Mutations of a minibinder against a DUF3990 domain-containing protein

The target is a DUF3990 domain-containing protein from Cytophagales.

Target sequence: MKYNYRHNLVIGFHGCSKQTLDSLLEKPTLVKQSEKKYDWLGSGFYVWENNYQRALEWAKKSRSIKDPAVVGVVFTLGDCLDLTDKSSLDKLKQGHKRMAEDFDLADIELPTNKNSKTDTEKDLLLRELDCAVINFYYREMEKVDTVRGIFFEGGDLYPGAGIKSKTHTQIAIRNNDCILGFFKPKSTLV

Starting minibinder sequence: GLNYHDEQFFKKALEQLKKKPIAEALSRLEILQNRSKPDQVDVQAAFREVRAKLLEHYAEFGDPQ

A model of the two together, with the target as the first chain:
Amino acid sequence: MKYNYRHNLVIGFHGCSKQTLDSLLEKPTLVKQSEKKYDWLGSGFYVWENNYQRALEWAKKSRSIKDPAVVGVVFTLGDCLDLTDKSSLDKLKQGHKRMAEDFDLADIELPTNKNSKTDTEKDLLLRELDCAVINFYYREMEKVDTVRGIFFEGGDLYPGAGIKSKTHTQIAIRNNDCILGFFKPKSTLV
Amino acid sequence: GLNYHDEQFFKKALEQLKKKPIAEALSRLEILQNRSKPDQVDVQAAFREVRAKLLEHYAEFGDPQ
Repeated sequence: MKYNYRHNLVIGFHGCSKQTLDSLLEKPTLVKQSEKKYDWLGSGFYVWENNYQRALEWAKKSRSIKDPAVVGVVFTLGDCLDLTDKSSLDKLKQGHKRMAEDFDLADIELPTNKNSKTDTEKDLLLRELDCAVINFYYREMEKVDTVRGIFFEGGDLYPGAGIKSKTHTQIAIRNNDCILGFFKPKSTLV
Repeated sequence: GLNYHDEQFFKKALEQLKKKPIAEALSRLEILQNRSKPDQVDVQAAFREVRAKLLEHYAEFGDPQ
């Protein structure tokens, strides 16, 4: 029984170049998934859920993006590995166990999550282990449509807070059939 | 095609298995291959390639034990 299958339309925002924005608006099939070694949720097309400003901030900070922009994405979650659900966490834990057994049989060490040099809050911004585990789970256990996570990042929001100042939700879309369309977000005034 | 993590796994596994007695290395490799889904064609091909390279290594340098 799959109570975690999500039927709602979701809006996300992808930080990109102006060229990428224009290309996706004209031809949505040009969408490309990220396959980096430390993507926090494994391979996929990455969006911030509902969070236009975070997507824009990321695009502006990227040195590889000269003309930063944000594309809006309307999609469904489908069969989602949602890391706020206990069943999804238990499945991912089993994926790690399976991967660790393979690495042990091969007598090699697992990759590790690491802090970057710019990470003053020790947020483990380089998540090679988590990326490897999610990609292993996808390949060897279950081909999910999306992976969703809430990340607690940054310093305390206020003195003594249990809430982190850069907390955000990301979604990696692994099944592009879940994408219903792209749109140009309405720019905010001032 | 193989993702970055799979490529690193096979590269490192080959290096570690070369250090083991031939019977142990081949047994571990067979177990690993059988644990992976048969429909993962690129991964299964990679296991066959590692086995071929292990056999070439043992033919050239002998059993480490």

All structures and binding outcomes here are in silico predictions from a model of the interface, not measurements.

1. The binder mutations Q16->K in helix 1, R35->Q in helix 2 and S36->K in the following loop together give a large predicted loss against the starting design, which remains the running best. Originally, binder Q16 rests on target D107, binder R35 forms salt bridges with target E101 and D102, and binder S36 hydrogen-bonds to target E140. The mutant cannot be placed reliably on the target, so its contacts are unknown. Removing a positive charge from beside an acidic patch is a plausible cost, but no single mutation can be blamed.

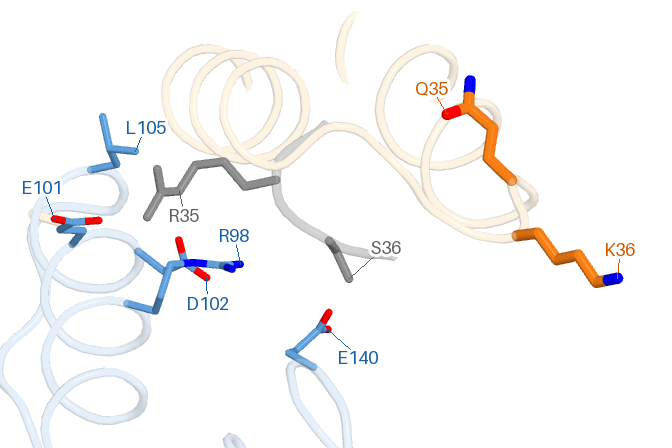
Binder R35->Q and S36->K laid onto the earlier design's pose near target R98, E101, D102 and E140, with old side chains gray, new ones orange and target residues blue. Each close-up shows one of several predicted models, with close polar atoms joined by dashes; the description keeps to bonds found in a majority of the models.

2. With Q16->N alone, the modelled interaction gets weaker, and the starting design is retained. Asparagine keeps the amide of the glutamine that lies against target D107 but is one methylene shorter. The mutant's position on the target is uncertain, so no new contacts are available to explain the loss.

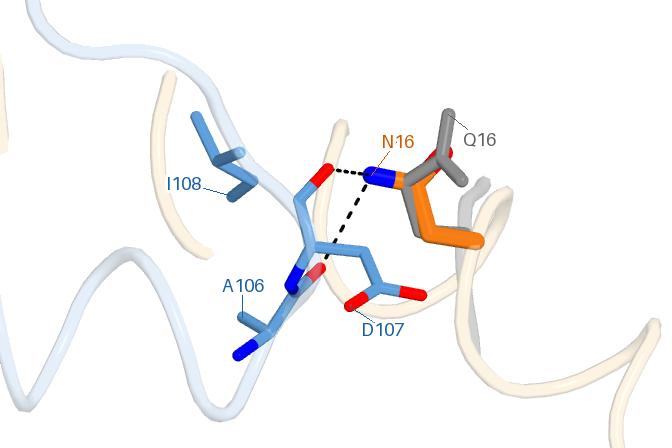
Binder Q16->N with target A106, D107 and I108.

3. Combining Q16->N with Q40->N, in the loop before helix 3, and V41->K, in helix 3, yields a predicted gain, and this mutant becomes the running best. Binder N16 stays against target D107 and adds hydrogen bonds to the backbone of target A106 and D107. Binder N40 only grazes target R139, losing the glutamine's hydrogen bond to that backbone, and binder position 41 has no lasting contact before or after. Elsewhere, binder R28 gains a salt bridge to target D107 and binder K37 meets target M141, while binder L32 leaves target A106. Since Q16->N alone is unfavorable, one or both of the accompanying mutations appear to make the difference, perhaps by changing how the binder settles on the target.

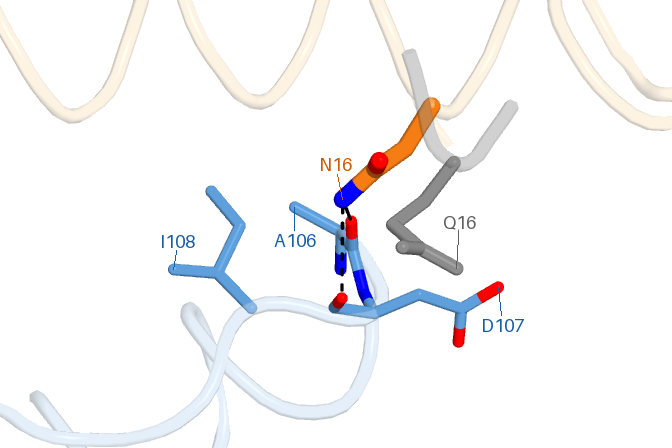
Binder Q16->N in the triple mutant, with target A106, D107 and I108.

4. I31->E, in helix 2, leaves the modelled interaction essentially unchanged and is not carried forward. The isoleucine only brushes target L105, whereas the glutamate lies against it, and binder H5 picks up contact with target E128. The added contacts bring no evident benefit, which suggests that binder position 31 is peripheral.

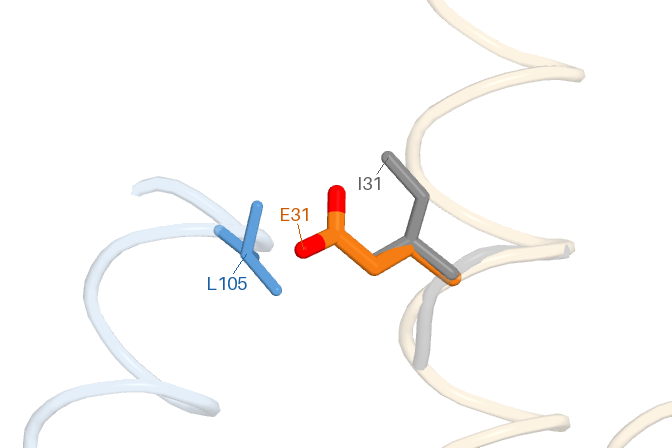
Binder I31->E beside target L105.

5. D6->E, in helix 1, makes the modelled interaction stronger and joins the running best. The aspartate both leans on target R139 and forms a salt bridge with it, and the glutamate keeps only the salt bridge. Around it, the backbone of binder G1 now hydrogen-bonds to target R139, and binder N40 settles against the same arginine and bonds to its backbone. The extra methylene may preserve the charge pair at a spacing that lets other binder groups approach.

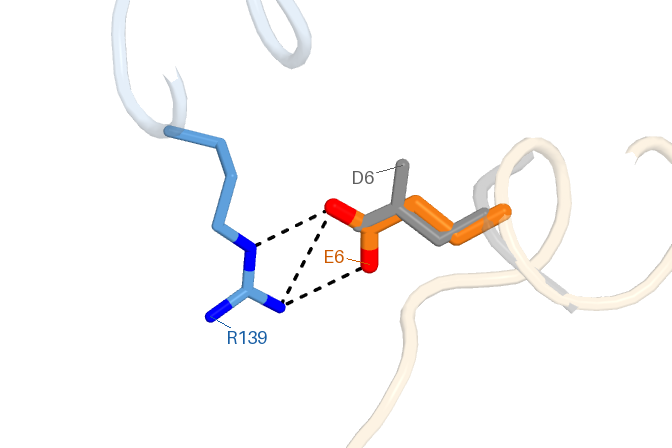
Binder D6->E beside target R139.

6. R35->E, in helix 2, produces a large predicted loss and is discarded. In the running best, binder R35 pairs with target E101 and D102, and its backbone hydrogen-bonds to target R98 despite the nearness of their like charges. The mutant has no dependable binding arrangement. A glutamate might seem to suit target R98, but it would also face the carboxylates that the arginine complements. This single mutation suggests that the acidic residues decide which charge belongs here.

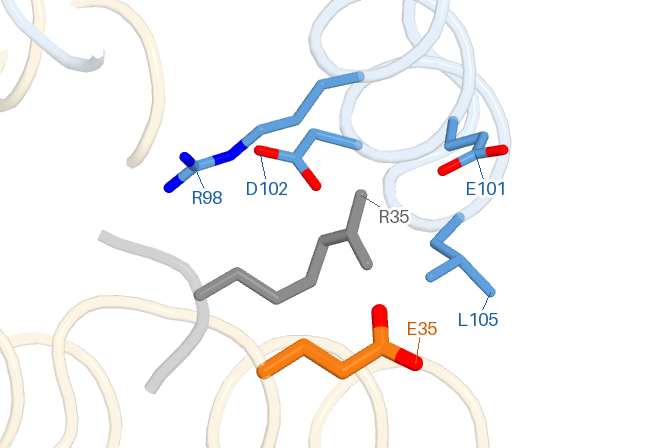
Binder R35->E with target R98, E101, D102 and L105.

7. I22->K, in helix 2, brings a predicted gain and is carried into the running best. Neither side chain has a persistent contact with the target. Binder E6 now lies against target R139 but also nears the like charge of target E140, while target R139 loses its hydrogen bond to binder G1 and its close contact with binder N40 and V43. These shifts do not explain the gain. Added positive charge could favor a largely acidic site from a distance, though that is conjecture.

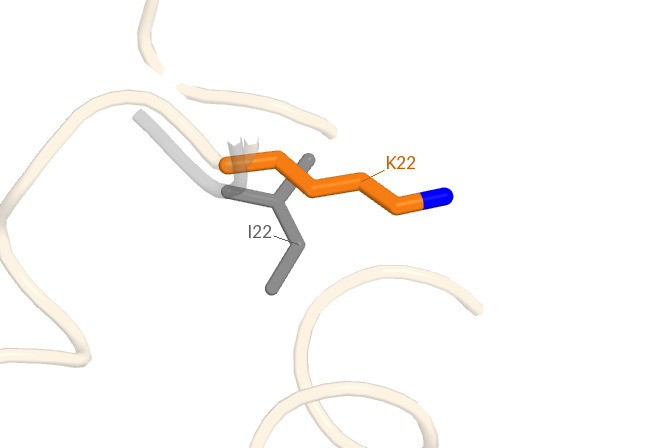
Binder I22->K, with no target residue close enough to be drawn.

8. The mutant carrying K12->Y in helix 1, R35->W in helix 2 and S36->K in the adjoining loop shows a large predicted loss, and the running best stands. Beforehand, binder K12 touches target I108, binder R35 pairs with target E101 and D102, and binder S36 hydrogen-bonds to target E140. No trustworthy placement emerges afterwards. Tryptophan cannot replace the arginine's salt bridges, and a need for that charge would fit mutants 1 and 6 as well. The other two mutations may also contribute.

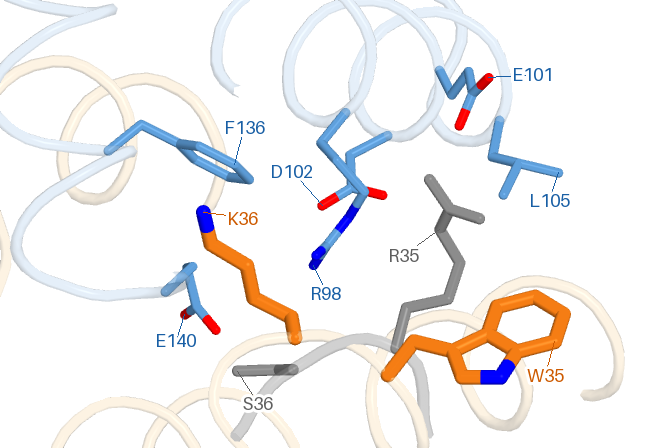
Binder R35->W and S36->K laid onto the earlier design's pose, with target R98, E101, D102, L105, F136 and E140.

9. Y4->W, in helix 1, is predicted to be neutral, so the tyrosine stays. Binder Y4 rests against target K37, and the larger indole keeps that contact while extending to target E128. Either aromatic ring can apparently cover the lysine, and the longer reach adds little.

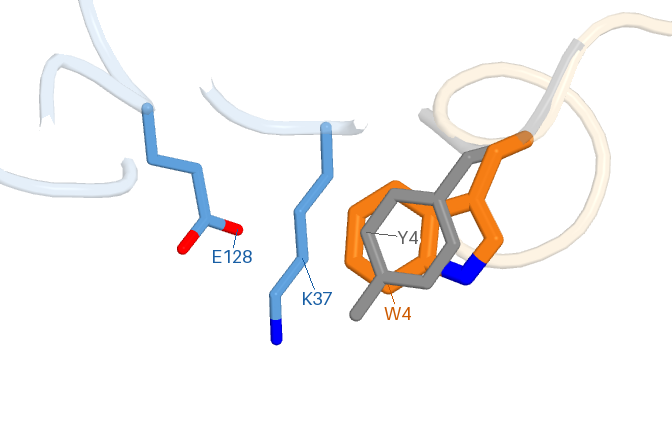
Binder Y4->W with target K37 and E128.

10. After K12->W, in helix 1, the modelled interaction is about as strong as before, and the lysine is retained. Both side chains sit against target I108. Binder G1 and N40 regain contacts with target R139 and binder H5 meets target E128, while binder E6 eases away from target R139 and E140. The hydrocarbon stem of lysine may already supply as much nonpolar contact as target I108 can use from this position.

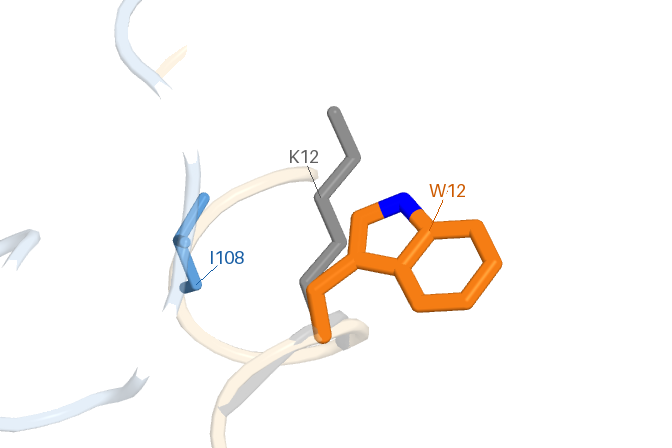
Binder K12->W beside target I108.

11. Binder K37->Y, in the loop between helices 2 and 3, gives neither a predicted gain nor a loss and is not adopted. The tyrosine preserves the contact with target E140, including the hydrogen bond made by the binder's backbone. It gives up the lysine's contact with target M141 and the hydrogen bond to that residue's backbone. The position may therefore contribute mostly through its main chain, which the two residues share.

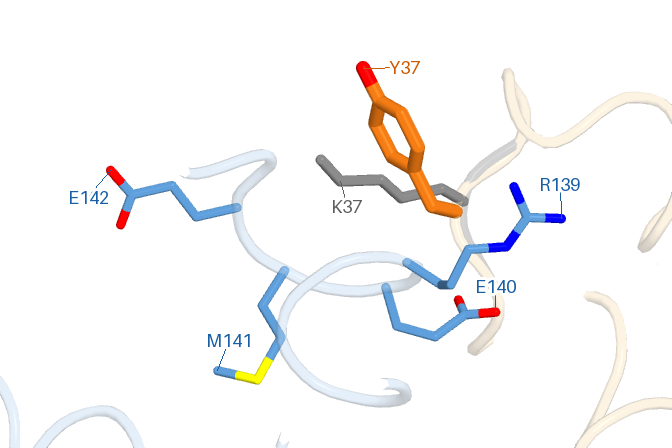
Binder K37->Y with target R139, E140, M141 and E142.

12. E60->K, in helix 3, makes no appreciable difference to predicted binding, and the running best is unchanged. Neither residue engages the target steadily, and the only shift is that binder E6 is no longer close to the like charge of target E140. This charge reversal argues against reading mutant 7 as a general benefit of a more positive binder.

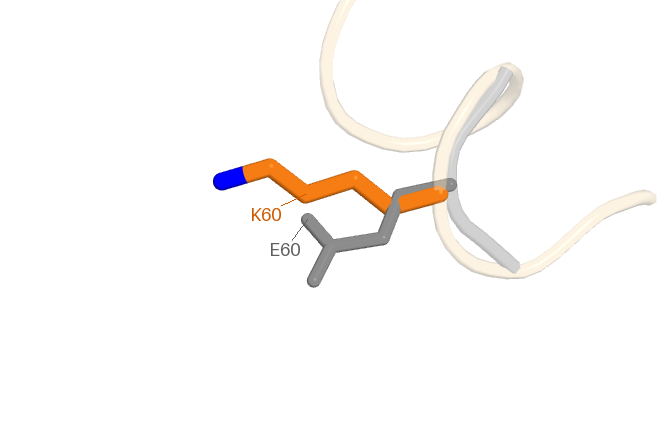
Binder E60->K, with no target residue near enough to be shown.

13. With F9->Y, K12->V and N16->F, all in helix 1, the modelled interaction gets much weaker, and none is kept. In the running best, binder F9 nestles among target F103, A106 and I108, binder K12 also touches target I108, and binder N16 bonds to the backbone of target A106 and D107. How the mutant would sit is unresolved. Tyrosine could push a hydroxyl into a nonpolar patch, valine is short and less suited to a helix, and phenylalanine lacks the amide for those hydrogen bonds. These possible costs cannot be separated.

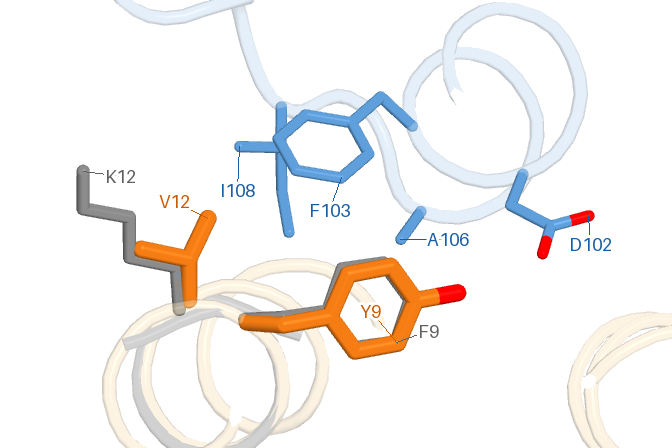
Binder F9->Y and K12->V laid onto the earlier design's pose, with target D102, F103, A106 and I108.

14. H5->K, in helix 1, leads to a large predicted loss, so the histidine remains. Binder H5 fits against target K37, C131 and A132 and hydrogen-bonds to the backbone of target K37. The lysine trades all of this for a salt bridge with target E128, and neighboring binder Y4 also loses hold of target K37. New contacts from binder R28 and I31 to target L105 do not compensate. The site seems to suit a compact ring that can both fill space and hydrogen-bond better than a flexible charged chain.

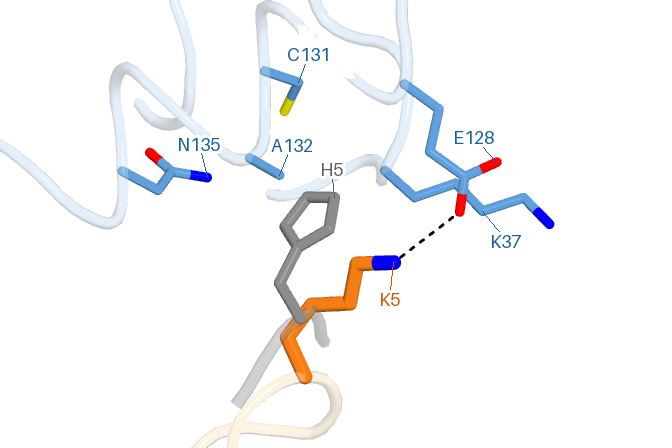
Binder H5->K with target K37, E128, C131, A132 and N135.

15. N3->T, in the loop before helix 1, leaves predicted binding level with the running best and is not carried forward. The asparagine only skims target N135 and R139, while the threonine sits against target R139. Hydrogen bonds appear from the backbone of binder G1 to target R139 and from binder H5 to target E128, but binder K37 parts from target M141. These changes may roughly cancel.

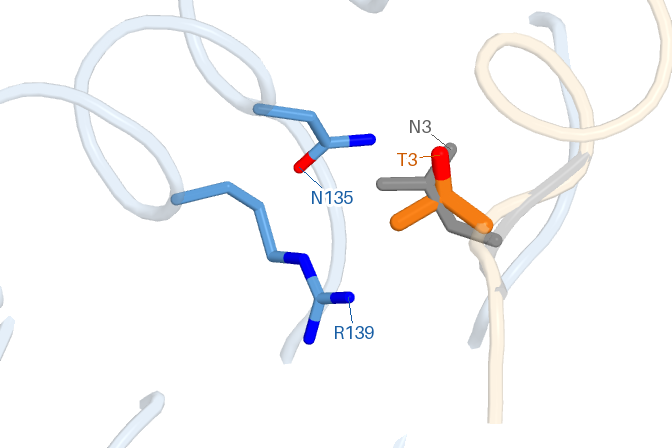
Binder N3->T with target N135 and R139.

16. N40->Y, in the loop before helix 3, makes the modelled interaction weaker, and the asparagine is kept. In the running best, binder N40 hydrogen-bonds to target E140 and to the backbone of target R139. The tyrosine keeps the backbone bond and spreads across target R139, E140 and K143, but loses the bond to target E140. Broader contact from a bulky ring appears to be a poor exchange for a small polar group on this charged surface.

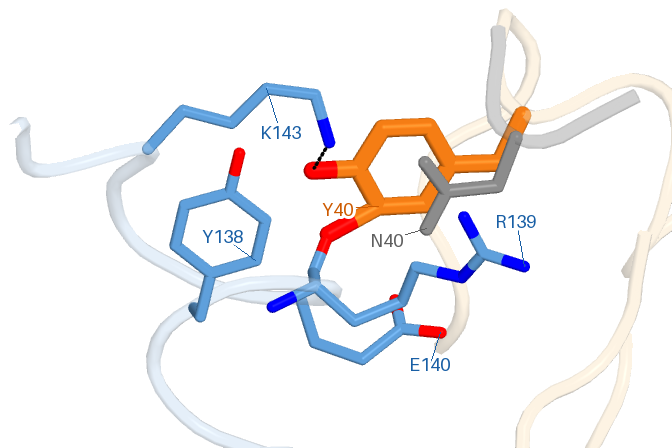
Binder N40->Y with target Y138, R139, E140 and K143.

The best design overall is mutant 7, which carries D6->E, Q16->N, I22->K, Q40->N and V41->K. It shows a large predicted gain over the starting design, and its interface is modelled with confidence.

Final minibinder sequence: GLNYHEEQFFKKALENLKKKPKAEALSRLEILQNRSKPDNKDVQAAFREVRAKLLEHYAEFGDPQ

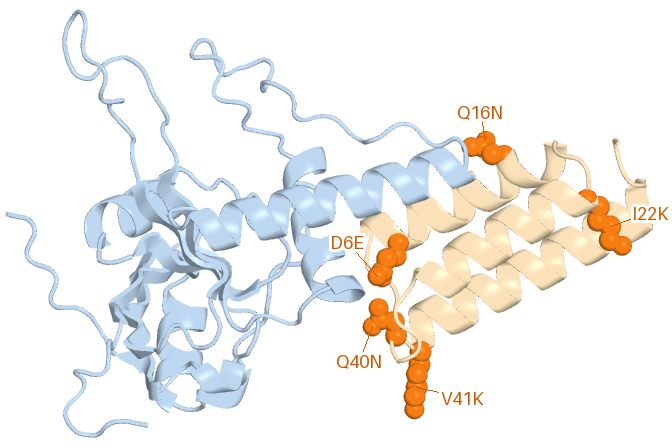
The whole final complex, with the target pale blue, the binder pale orange and the side chains that differ from the start as orange spheres.

Against this target, the predictions most clearly favor arginine at binder position 35, facing target E101 and D102, and histidine at binder position 5, fitted against target K37, C131 and A132. A single mutation at either brings a large predicted loss. They also favor glutamate over aspartate at binder position 6, paired with target R139, and a small amide over tyrosine at binder position 40. Support is less direct for a nonpolar ring at binder position 9 among target F103, A106 and I108, and for a small hydrogen-bonding residue at binder position 36 beside target E140, because these change only in combinations. Asparagine at binder position 16, bonded to the backbone of target A106 and D107, is favored only alongside Q40->N and V41->K. Binder K20 and R28 add salt bridges to target D107, and binder L32 covers target D102 and L105, but these positions are untested.

The predictions disfavor losing the positive charge at binder position 35, exchanging the histidine's close fit for a salt bridge, and placing a bulky ring at binder position 40. Larger aromatic side chains at binder positions 4, 12 and 37 are tolerated without benefit. Away from the interface, lysine is favored at binder position 22 but neutral at position 60, so added positive charge is not in itself a dependable route to a predicted gain.